The surface this nanobody covered was a patchwork of helix ends and loops, where hydrophobic side chains and exposed backbone lay among charged residues. It belonged to a winged helix-turn-helix transcriptional regulator from Erysipelothrix. Every structure and outcome here was computed, with effects judged by comparing predicted interfaces, and nothing was measured.

Target sequence: MDTNDLSIIYDKLLVIHQMMNNNLNEQARLLGYNTSEYLVLMDLAVHPDTDLTSLYSRLGMKKSAVSKIVQNLVERDIITRQEDLDDKRKVHLALSESIANTICKHSAVKQAFAGIEQKPCDLANIQNALDDVIAMLDSKNQIL

Starting nanobody: EVQLVESGGGLVQAGGSLRLSCVASGISISNSLMAWYRQPPGNERDWVATIWRNSGNYADSVKGRFTVSRDNAKNTLYLQMNSLEPEDTATYYCWDITEDIWGQGTLVTVSS

Modelled complex:
Amino acid sequence: MDTNDLSIIYDKLLVIHQMMNNNLNEQARLLGYNTSEYLVLMDLAVHPDTDLTSLYSRLGMKKSAVSKIVQNLVERDIITRQEDLDDKRKVHLALSESIANTICKHSAVKQAFAGIEQKPCDLANIQNALDDVIAMLDSKNQIL
Amino acid sequence: EVQLVESGGGLVQAGGSLRLSCVASGISISNSLMAWYRQPPGNERDWVATIWRNSGNYADSVKGRFTVSRDNAKNTLYLQMNSLEPEDTATYYCWDITEDIWGQGTLVTVSS
Repeated sequence: MDTNDLSIIYDKLLVIHQMMNNNLNEQARLLGYNTSEYLVLMDLAVHPDTDLTSLYSRLGMKKSAVSKIVQNLVERDIITRQEDLDDKRKVHLALSESIANTICKHSAVKQAFAGIEQKPCDLANIQNALDDVIAMLDSKNQIL
Repeated sequence: EVQLVESGGGLVQAGGSLRLSCVASGISISNSLMAWYRQPPGNERDWVATIWRNSGNYADSVKGRFTVSRDNAKNTLYLQMNSLEPEDTATYYCWDITEDIWGQGTLVTVSS
């Protein structure tokens, strides 16, 4: 295993991480949200019928932080909270349809990859390479 | 034809008030996320306020001084600006975020 090659890969991952963080922060600011609020909105746009536990678990955020964000967004009519008709202990979270459409239209993904048609690349090779990197990092963590 | 037209800008003394209007035509704003932005001379556009239905959210620099509101029957977005400071001098833009439509802007100048 060549440590120079691993260092190059690691440096490239750090650059990608920084670029994605900058993109996310810009999209949140553009819409008038802080980054944590925007992450919640993006997750709900992709997962339209979810609960609080699933939401904070997917985001890797503390339950208390996500609960406060969700409560604030419910008070602003951005998120709907509905008790399950059959099981009142289950609470369903969803975006209003107009907000979900707005988030999808101003997607951080669409902005990050704007202009990709002008620089064609082999998306399958990129996906496979990223899967290989994920597998490399995941196998090291399995020992612990 | 779909457009947003801002009005109500002008010259005002520090400490004064103005109300900006943004009238939409060719589209309804009733189900849109709406915002106000401003562009100070020689600077980039800055977020001022966002409104969903009747709930407004504000930049820290304008909290307590500015109020965003809407009148869906008149298809109009408002920005009430109180206690104006020279730093509030900018061109103010209305943005329908949901439909991704910007107005042309209205100039506000706050003199010392």

Numbering runs sequentially along each chain and follows no antibody scheme. At the start, the binder's framework lay against target Leu30 and Gly32, and CDR1 met Ser98 and Ile99. CDR2 reached across to the target's Arg76, Asp77 and Ile78, while CDR3 ran along Thr102, Lys105 and His106. Each round swapped binder residues in the template, the best design so far.

## Round 1: Position 55

When it came to Ser55→Thr, predicted binding got worse. This CDR2 serine had rested against target Arg76, and the variant had no reliable pose. Threonine keeps the hydroxyl but adds a methyl branch, so perhaps the spot had little room to spare.

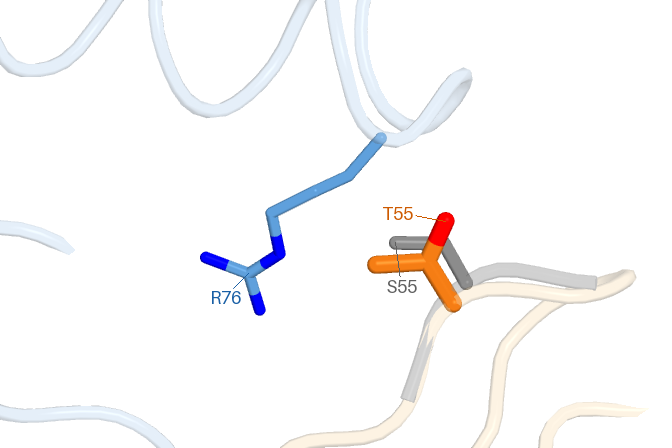
Ser55→Thr beside target Arg76, with the old side chain in gray, the new one in orange and the target in blue. Dashes in these pictures mark polar contacts in a single prediction; only those that persist from model to model count as bonds in the text.

## Round 2: Positions 50, 52 and 57

Edited with Thr50→Tyr, Trp52→His and Asn57→Gln, the binder was predicted to bind far less strongly. In CDR2, Trp52 had covered target Asp77, Ile78, Ser98 and Ile99, while Asn57 hydrogen-bonded to the Gly32 backbone and Thr50 only grazed the surface. A smaller, more polar histidine may have covered that patch poorly, but with no convincing pose the three effects could not be separated.

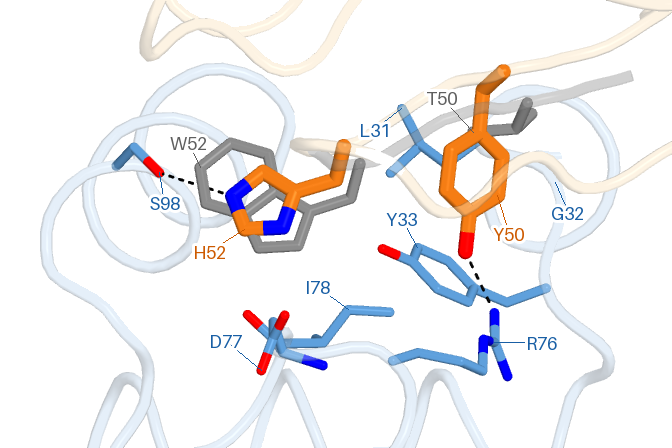
Trp52→His and Thr50→Tyr near target Leu31, Gly32, Asp77 and Ile78.

## Round 3: Positions 53, 98 and 100

The variant with Arg53→Phe, Thr98→Ser and Asp100→Ser came out as a much weaker predicted binder. Arg53 had formed a salt bridge with target Asp77. In CDR3, Thr98 had hydrogen-bonded to target Thr102, and Asp100 had leaned on His106. No dependable pose remained to show which change mattered.

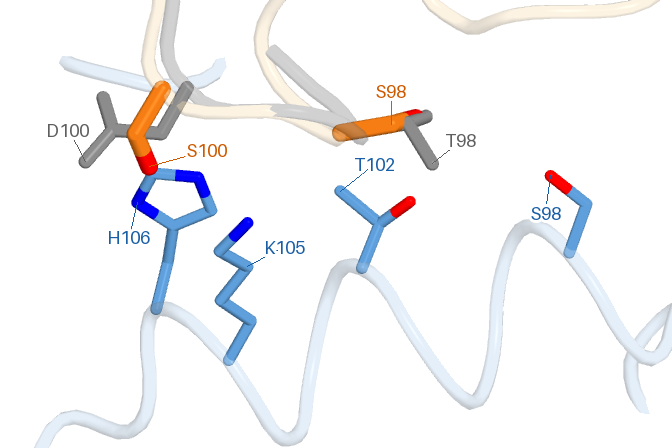
Thr98→Ser and Asp100→Ser, laid onto the earlier design's pose, near target Thr102, Lys105 and His106.

## Round 4: Positions 31, 33 and 55

When Asn31→Ser, Leu33→Thr and Ser55→Gln were introduced, modelled binding declined steeply. In CDR1, Asn31 had bonded through its backbone to target Ser98, and Leu33 had touched Ile99. The variant could not be placed with confidence. A larger residue at 55 was again a suspect, though the CDR1 swaps may have contributed.

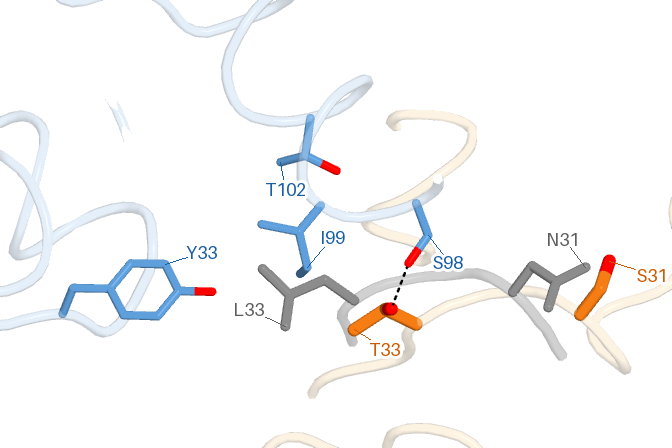
Leu33→Thr and Asn31→Ser near target Tyr33, Ser98 and Ile99.

## Round 5: Positions 53, 98 and 100

Arg53→Lys, Thr98→Leu and Asp100→Ser were together classed as strongly reducing predicted affinity, and left no trustworthy pose. Lysine kept the positive charge opposite target Asp77, but leucine had no hydroxyl to offer target Thr102. Asp100→Ser was shared with round 3, although it was never tested alone.

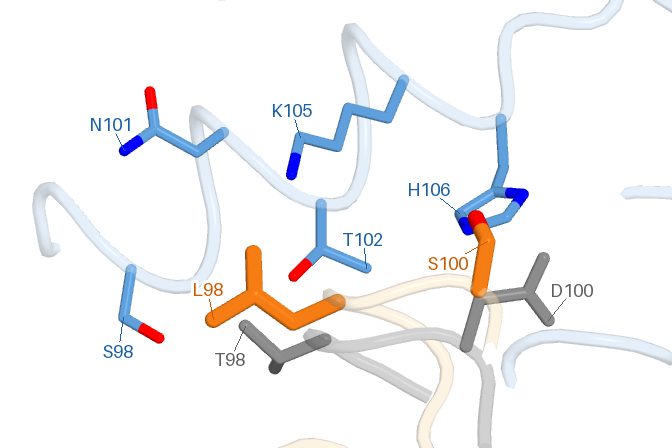
Thr98→Leu and Asp100→Ser near target Thr102, Lys105 and His106.

## Round 6: Position 52

Trp52→Lys probably impaired binding severely, according to the prediction. The tryptophan had hydrogen-bonded to the backbone of target Asp77 and spread its rings over Ile78 and Ile99. With lysine, the pose became uncertain. The site seemed to need a broad hydrophobic face more than a charge to pair with the aspartate.

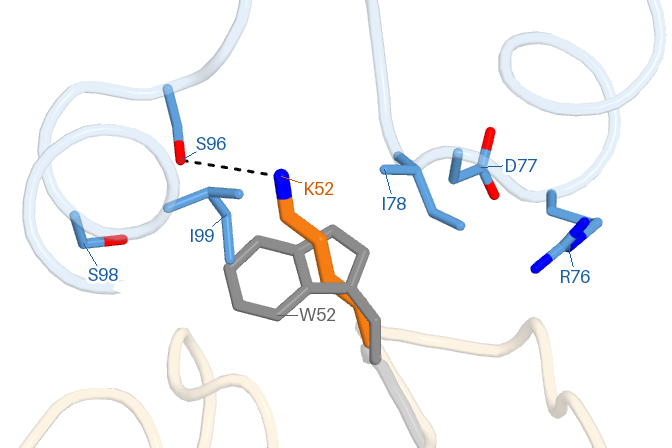
Trp52→Lys among target Asp77, Ile78, Ser98 and Ile99.

## Round 7: Position 53

As for Arg53→Lys on its own, predicted binding got better, and this became the template. The salt bridge to target Asp77 disappeared, with lysine just brushing that residue, while binder Thr50 gained a hydrogen bond to the backbone of target Leu31. Perhaps CDR2 settled more comfortably without the arginine. The result also pointed to the CDR3 swaps as the trouble in round 5.

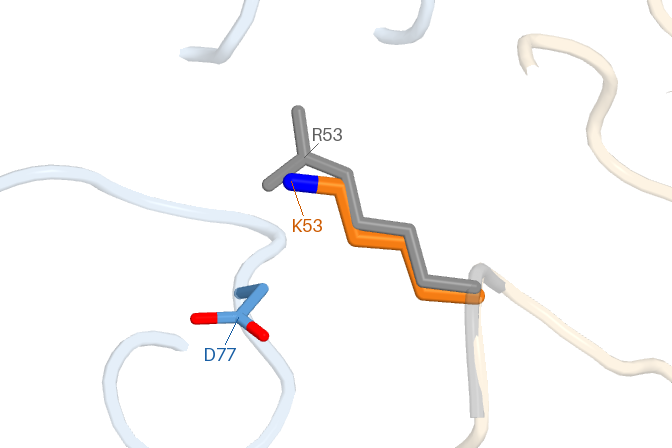
Arg53→Lys beside target Asp77.

## Round 8: Positions 33, 50 and 52

With Leu33→Gln, Thr50→Trp and Trp52→Phe, the binder was expected to bind about as strongly as before, so the template stayed. Gln33 added a hydrogen bond to target Tyr33. Trp50 lay against target Gly32, Tyr33 and Ile78, bonding to the Gly32 backbone. Phe52 kept the tryptophan's packing but lacked the NH for its hydrogen bond.

Elsewhere, framework Asp46 gained a salt bridge to target Arg29, while CDR3 lost packing against target Leu30, Leu31 and His106. The gains and losses may have cancelled.

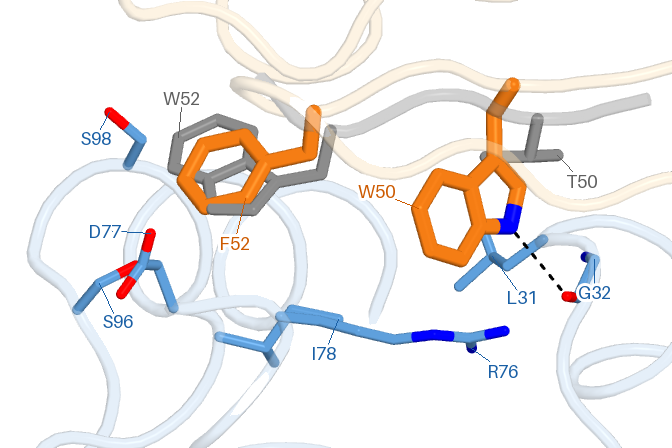
Trp52→Phe and Thr50→Trp near target Gly32, Asp77, Ile78 and Ser98.

## Round 9: Positions 33, 50 and 57

Built from the template, the Leu33→Gln, Thr50→Trp and Asn57→Arg variant was by far the weaker binder in the prediction. The first two swaps had been tolerated alongside Phe52. Here they accompanied Trp52 and a long arginine replacing the asparagine that bonded to target Gly32. That combination may have crowded CDR2, but no firm pose emerged to confirm it.

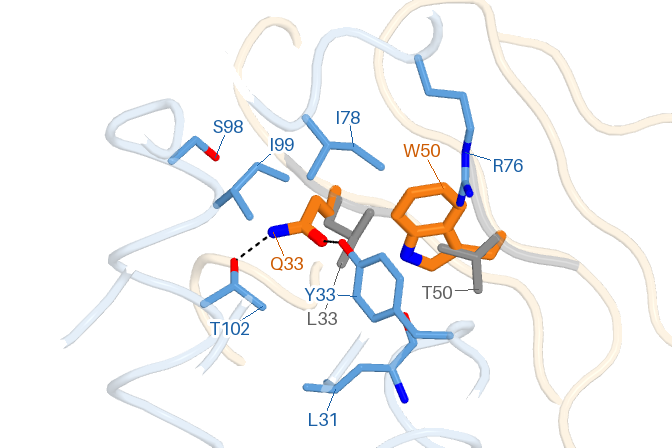
Leu33→Gln and Thr50→Trp near target Leu31, Tyr33, Ile78 and Ile99.

## Round 10: Positions 50, 57 and 98

Once Thr50→Trp, Asn57→Arg and Thr98→Ala went in, computed binding fell sharply, and the pose was again unresolved. The variant repeated the grouping of Trp50, Trp52 and Arg57. It also removed the binder hydroxyl that had bonded to target Thr102, so either change could have been costly.

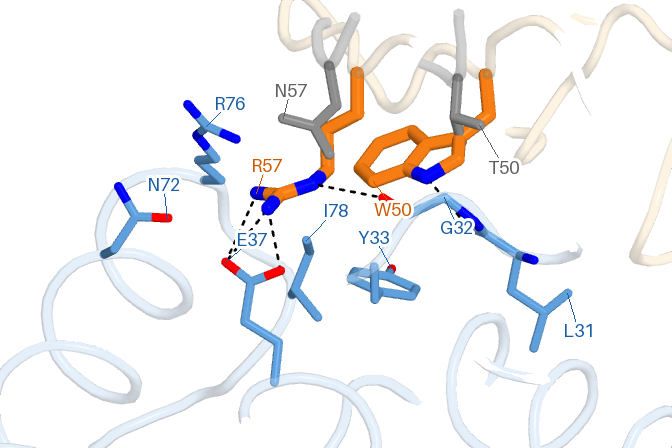
Asn57→Arg and Thr50→Trp near target Gly32, Tyr33, Glu37 and Arg76.

## Round 11: Positions 32, 52 and 57

The combination of Ser32→Val, Trp52→Phe and Asn57→Arg ranked as heavily affinity-reducing in the prediction. Ser32 in CDR1 had made no lasting contact, while Trp52 and Asn57 had bonded to the target backbone at Asp77 and Gly32. With no credible new pose, the contacts could not identify the cause.

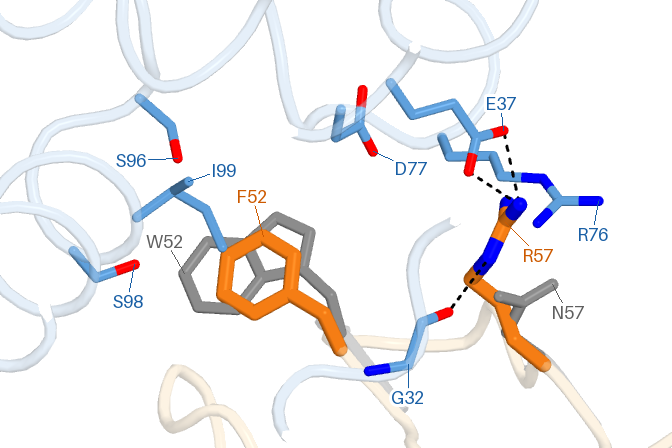
Trp52→Phe and Asn57→Arg near target Gly32, Glu37, Arg76 and Asp77.

## Round 12: Positions 33, 50 and 97

Leu33→Gln, Thr50→Trp and Ile97→Leu probably improved binding, by the computed comparison, and all three were carried forward. Gln33 kept leucine's contact with target Ile99 and added a hydrogen bond to Tyr33. Trp50 bonded to the backbone of target Leu31 and Gly32 and pressed against Gly32, Tyr33 and Arg76. Glycine has no side chain, which plausibly left room for the large ring.

In CDR3, Leu97 gave up contact with target Leu31 and His106, shifting its backbone hydrogen bond to Thr102. Binder Thr98 lost a bond to that same threonine, while the salt bridge from Asp46 to target Arg29 reappeared. This variant differed from round 8 at both 52 and 97, so no single swap could take the credit.

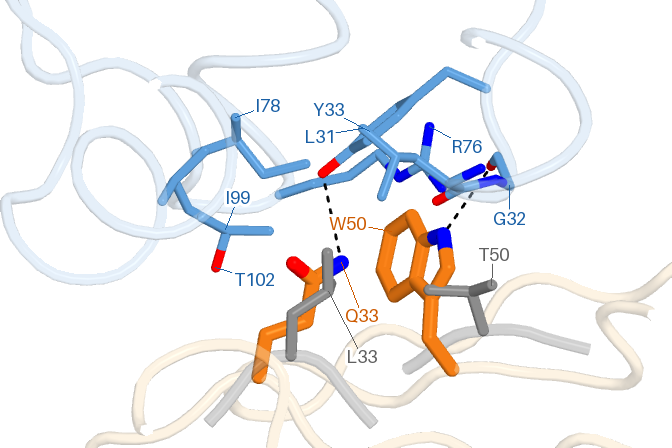
Thr50→Trp and Leu33→Gln near target Leu31, Gly32, Tyr33 and Ile99.

## Round 13: Positions 50, 52 and 53

For Trp50→Thr, Trp52→Phe and Lys53→Arg, predicted binding got much worse. Thr50 only skimmed target Leu31 and Gly32, losing the tryptophan's hydrogen bonds and packing. Phe52 dropped the bond to the backbone of target Asp77. Arg53 restored its salt bridge and CDR3 regained some contacts, but these apparently could not compensate. The gap left at 50 was a likely contributor.

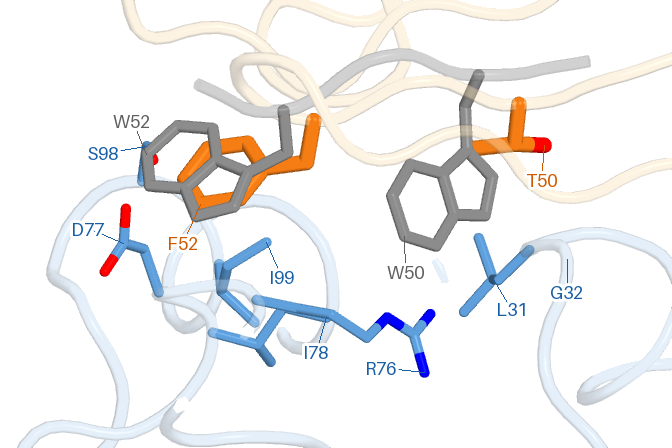
Trp52→Phe and Trp50→Thr near target Leu31, Gly32, Asp77 and Ile78.

## Round 14: Positions 56, 57 and 97

Given Gly56→Arg, Asn57→Tyr and Leu97→Lys, the binder was expected to hold the target far less strongly, and its placement became unreliable. Gly56 had sat at the edge of target Arg76, and Leu97 against Thr102, near Lys105. Both new positive charges may have been repelled, and tyrosine may have disrupted Asn57's bond to target Gly32.

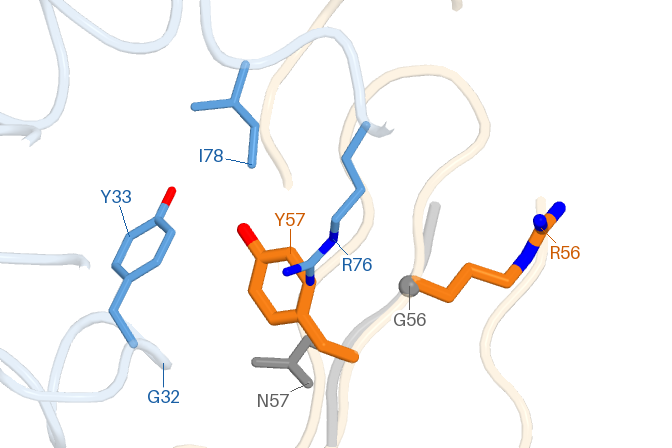
Asn57→Tyr and Gly56→Arg, laid onto the earlier design's pose, near target Gly32, Tyr33 and Arg76.

## Round 15: Positions 52, 57 and 95

The variant carrying Trp52→Phe, Asn57→Arg and Trp95→Thr was the stronger predicted binder and became the template. Phe52 lost the backbone hydrogen bond but added target Ile78 to its packing. Arg57 preserved the bond to target Gly32 and formed a salt bridge with Glu37, despite lying near the like charge of Arg76.

In CDR3, Thr95 let go of target His106, and Leu97 moved from Thr102 onto that histidine. Binder Gln33 gained a hydrogen bond to target Thr102. Arg57 had appeared only in much weaker variants before, so its value seemed to depend on its neighbors, perhaps Trp50 together with the smaller Phe52.

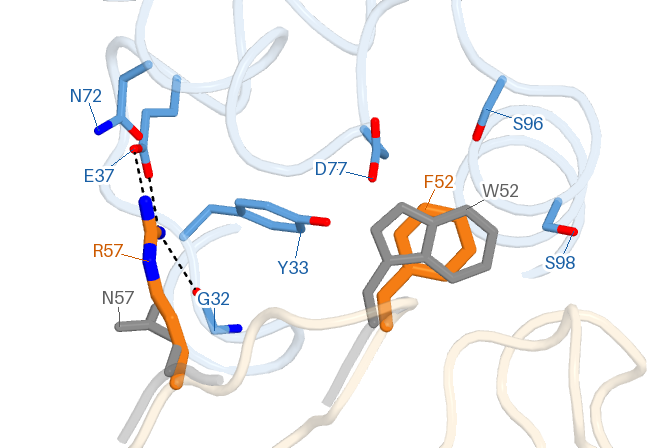
Trp52→Phe and Asn57→Arg near target Gly32, Glu37, Asp77 and Ser98.

## Round 16: Position 99

When Glu99→Trp entered the template, predicted binding dropped markedly, leaving no secure pose. This CDR3 glutamate had only brushed target Lys105, so direct contacts did not explain the size of the loss. Its negative charge may have suited the nearby lysine, or the bulky ring may have disturbed the loop.

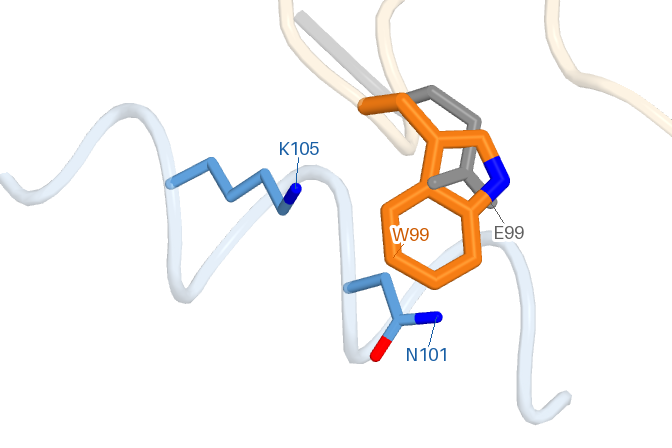
Glu99→Trp, laid onto the earlier design's pose, near target Asn101 and Lys105.

## Round 17: Positions 32, 53 and 97

Ser32→Asn, Lys53→Arg and Leu97→Ile were jointly classed as greatly lowering predicted affinity. Ser32 had grazed target Ser98, Lys53 had rested on Asp77, and Leu97 had held His106. No clear pose survived. The return to arginine fitted the preference seen in round 7, but the other swaps could have shared the cost.

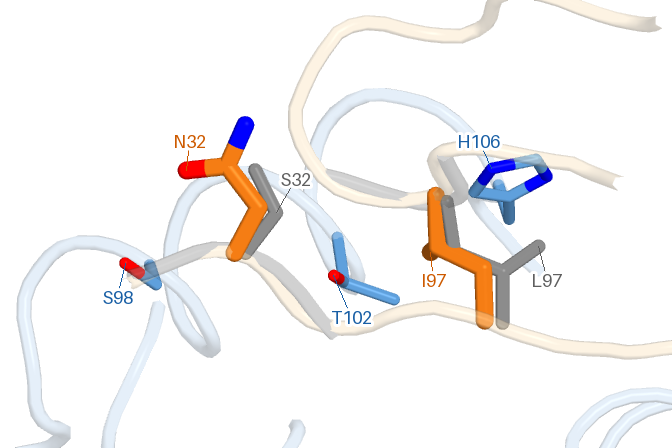
Leu97→Ile and Ser32→Asn, laid onto the earlier design's pose, near target Ser98, Thr102 and His106.

## What the target wanted

The best design came from round 15, with a confidently modelled interface and far better predicted binding than the start. It carried Leu33→Gln, Thr50→Trp, Trp52→Phe, Arg53→Lys, Asn57→Arg, Trp95→Thr and Ile97→Leu.

Final nanobody: EVQLVESGGGLVQAGGSLRLSCVASGISISNSQMAWYRQPPGNERDWVAWIFKNSGRYADSVKGRFTVSRDNAKNTLYLQMNSLEPEDTATYYCTDLTEDIWGQGTLVTVSS

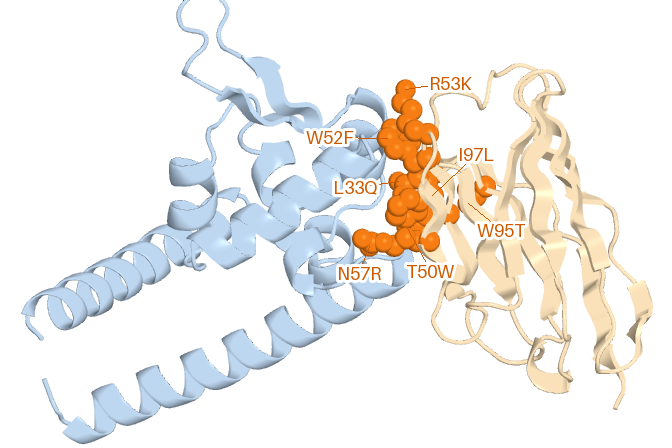
The final complex, with the target in pale blue, the binder in pale orange and the changed side chains as orange spheres.

The predictions favored an aromatic core in CDR2: tryptophan at 50 against the target's Leu31–Tyr33 stretch, and phenylalanine or tryptophan at 52 over target Ile78 and Ile99. Around it they favored lysine over arginine at 53 and a small serine at 55. Arginine at 57 reached target Glu37, but was favored only in the company of swaps that included Trp50, Phe52 and Thr95.

Outside CDR2, the preferred design used glutamine at 33 to hydrogen-bond with target Tyr33 and Thr102, leucine at 97 against His106, and the hydroxyl of Thr98 to meet target Thr102. Framework Tyr37, Asp46 and Trp47 held the target's Arg29–Gly32 segment.

The clearest things to avoid, each predicted to hurt on its own, were lysine at 52, threonine at 55 and tryptophan in place of Glu99. Variants that changed binder positions 32, 56, 98 or 100 also fared badly, though always with other swaps present.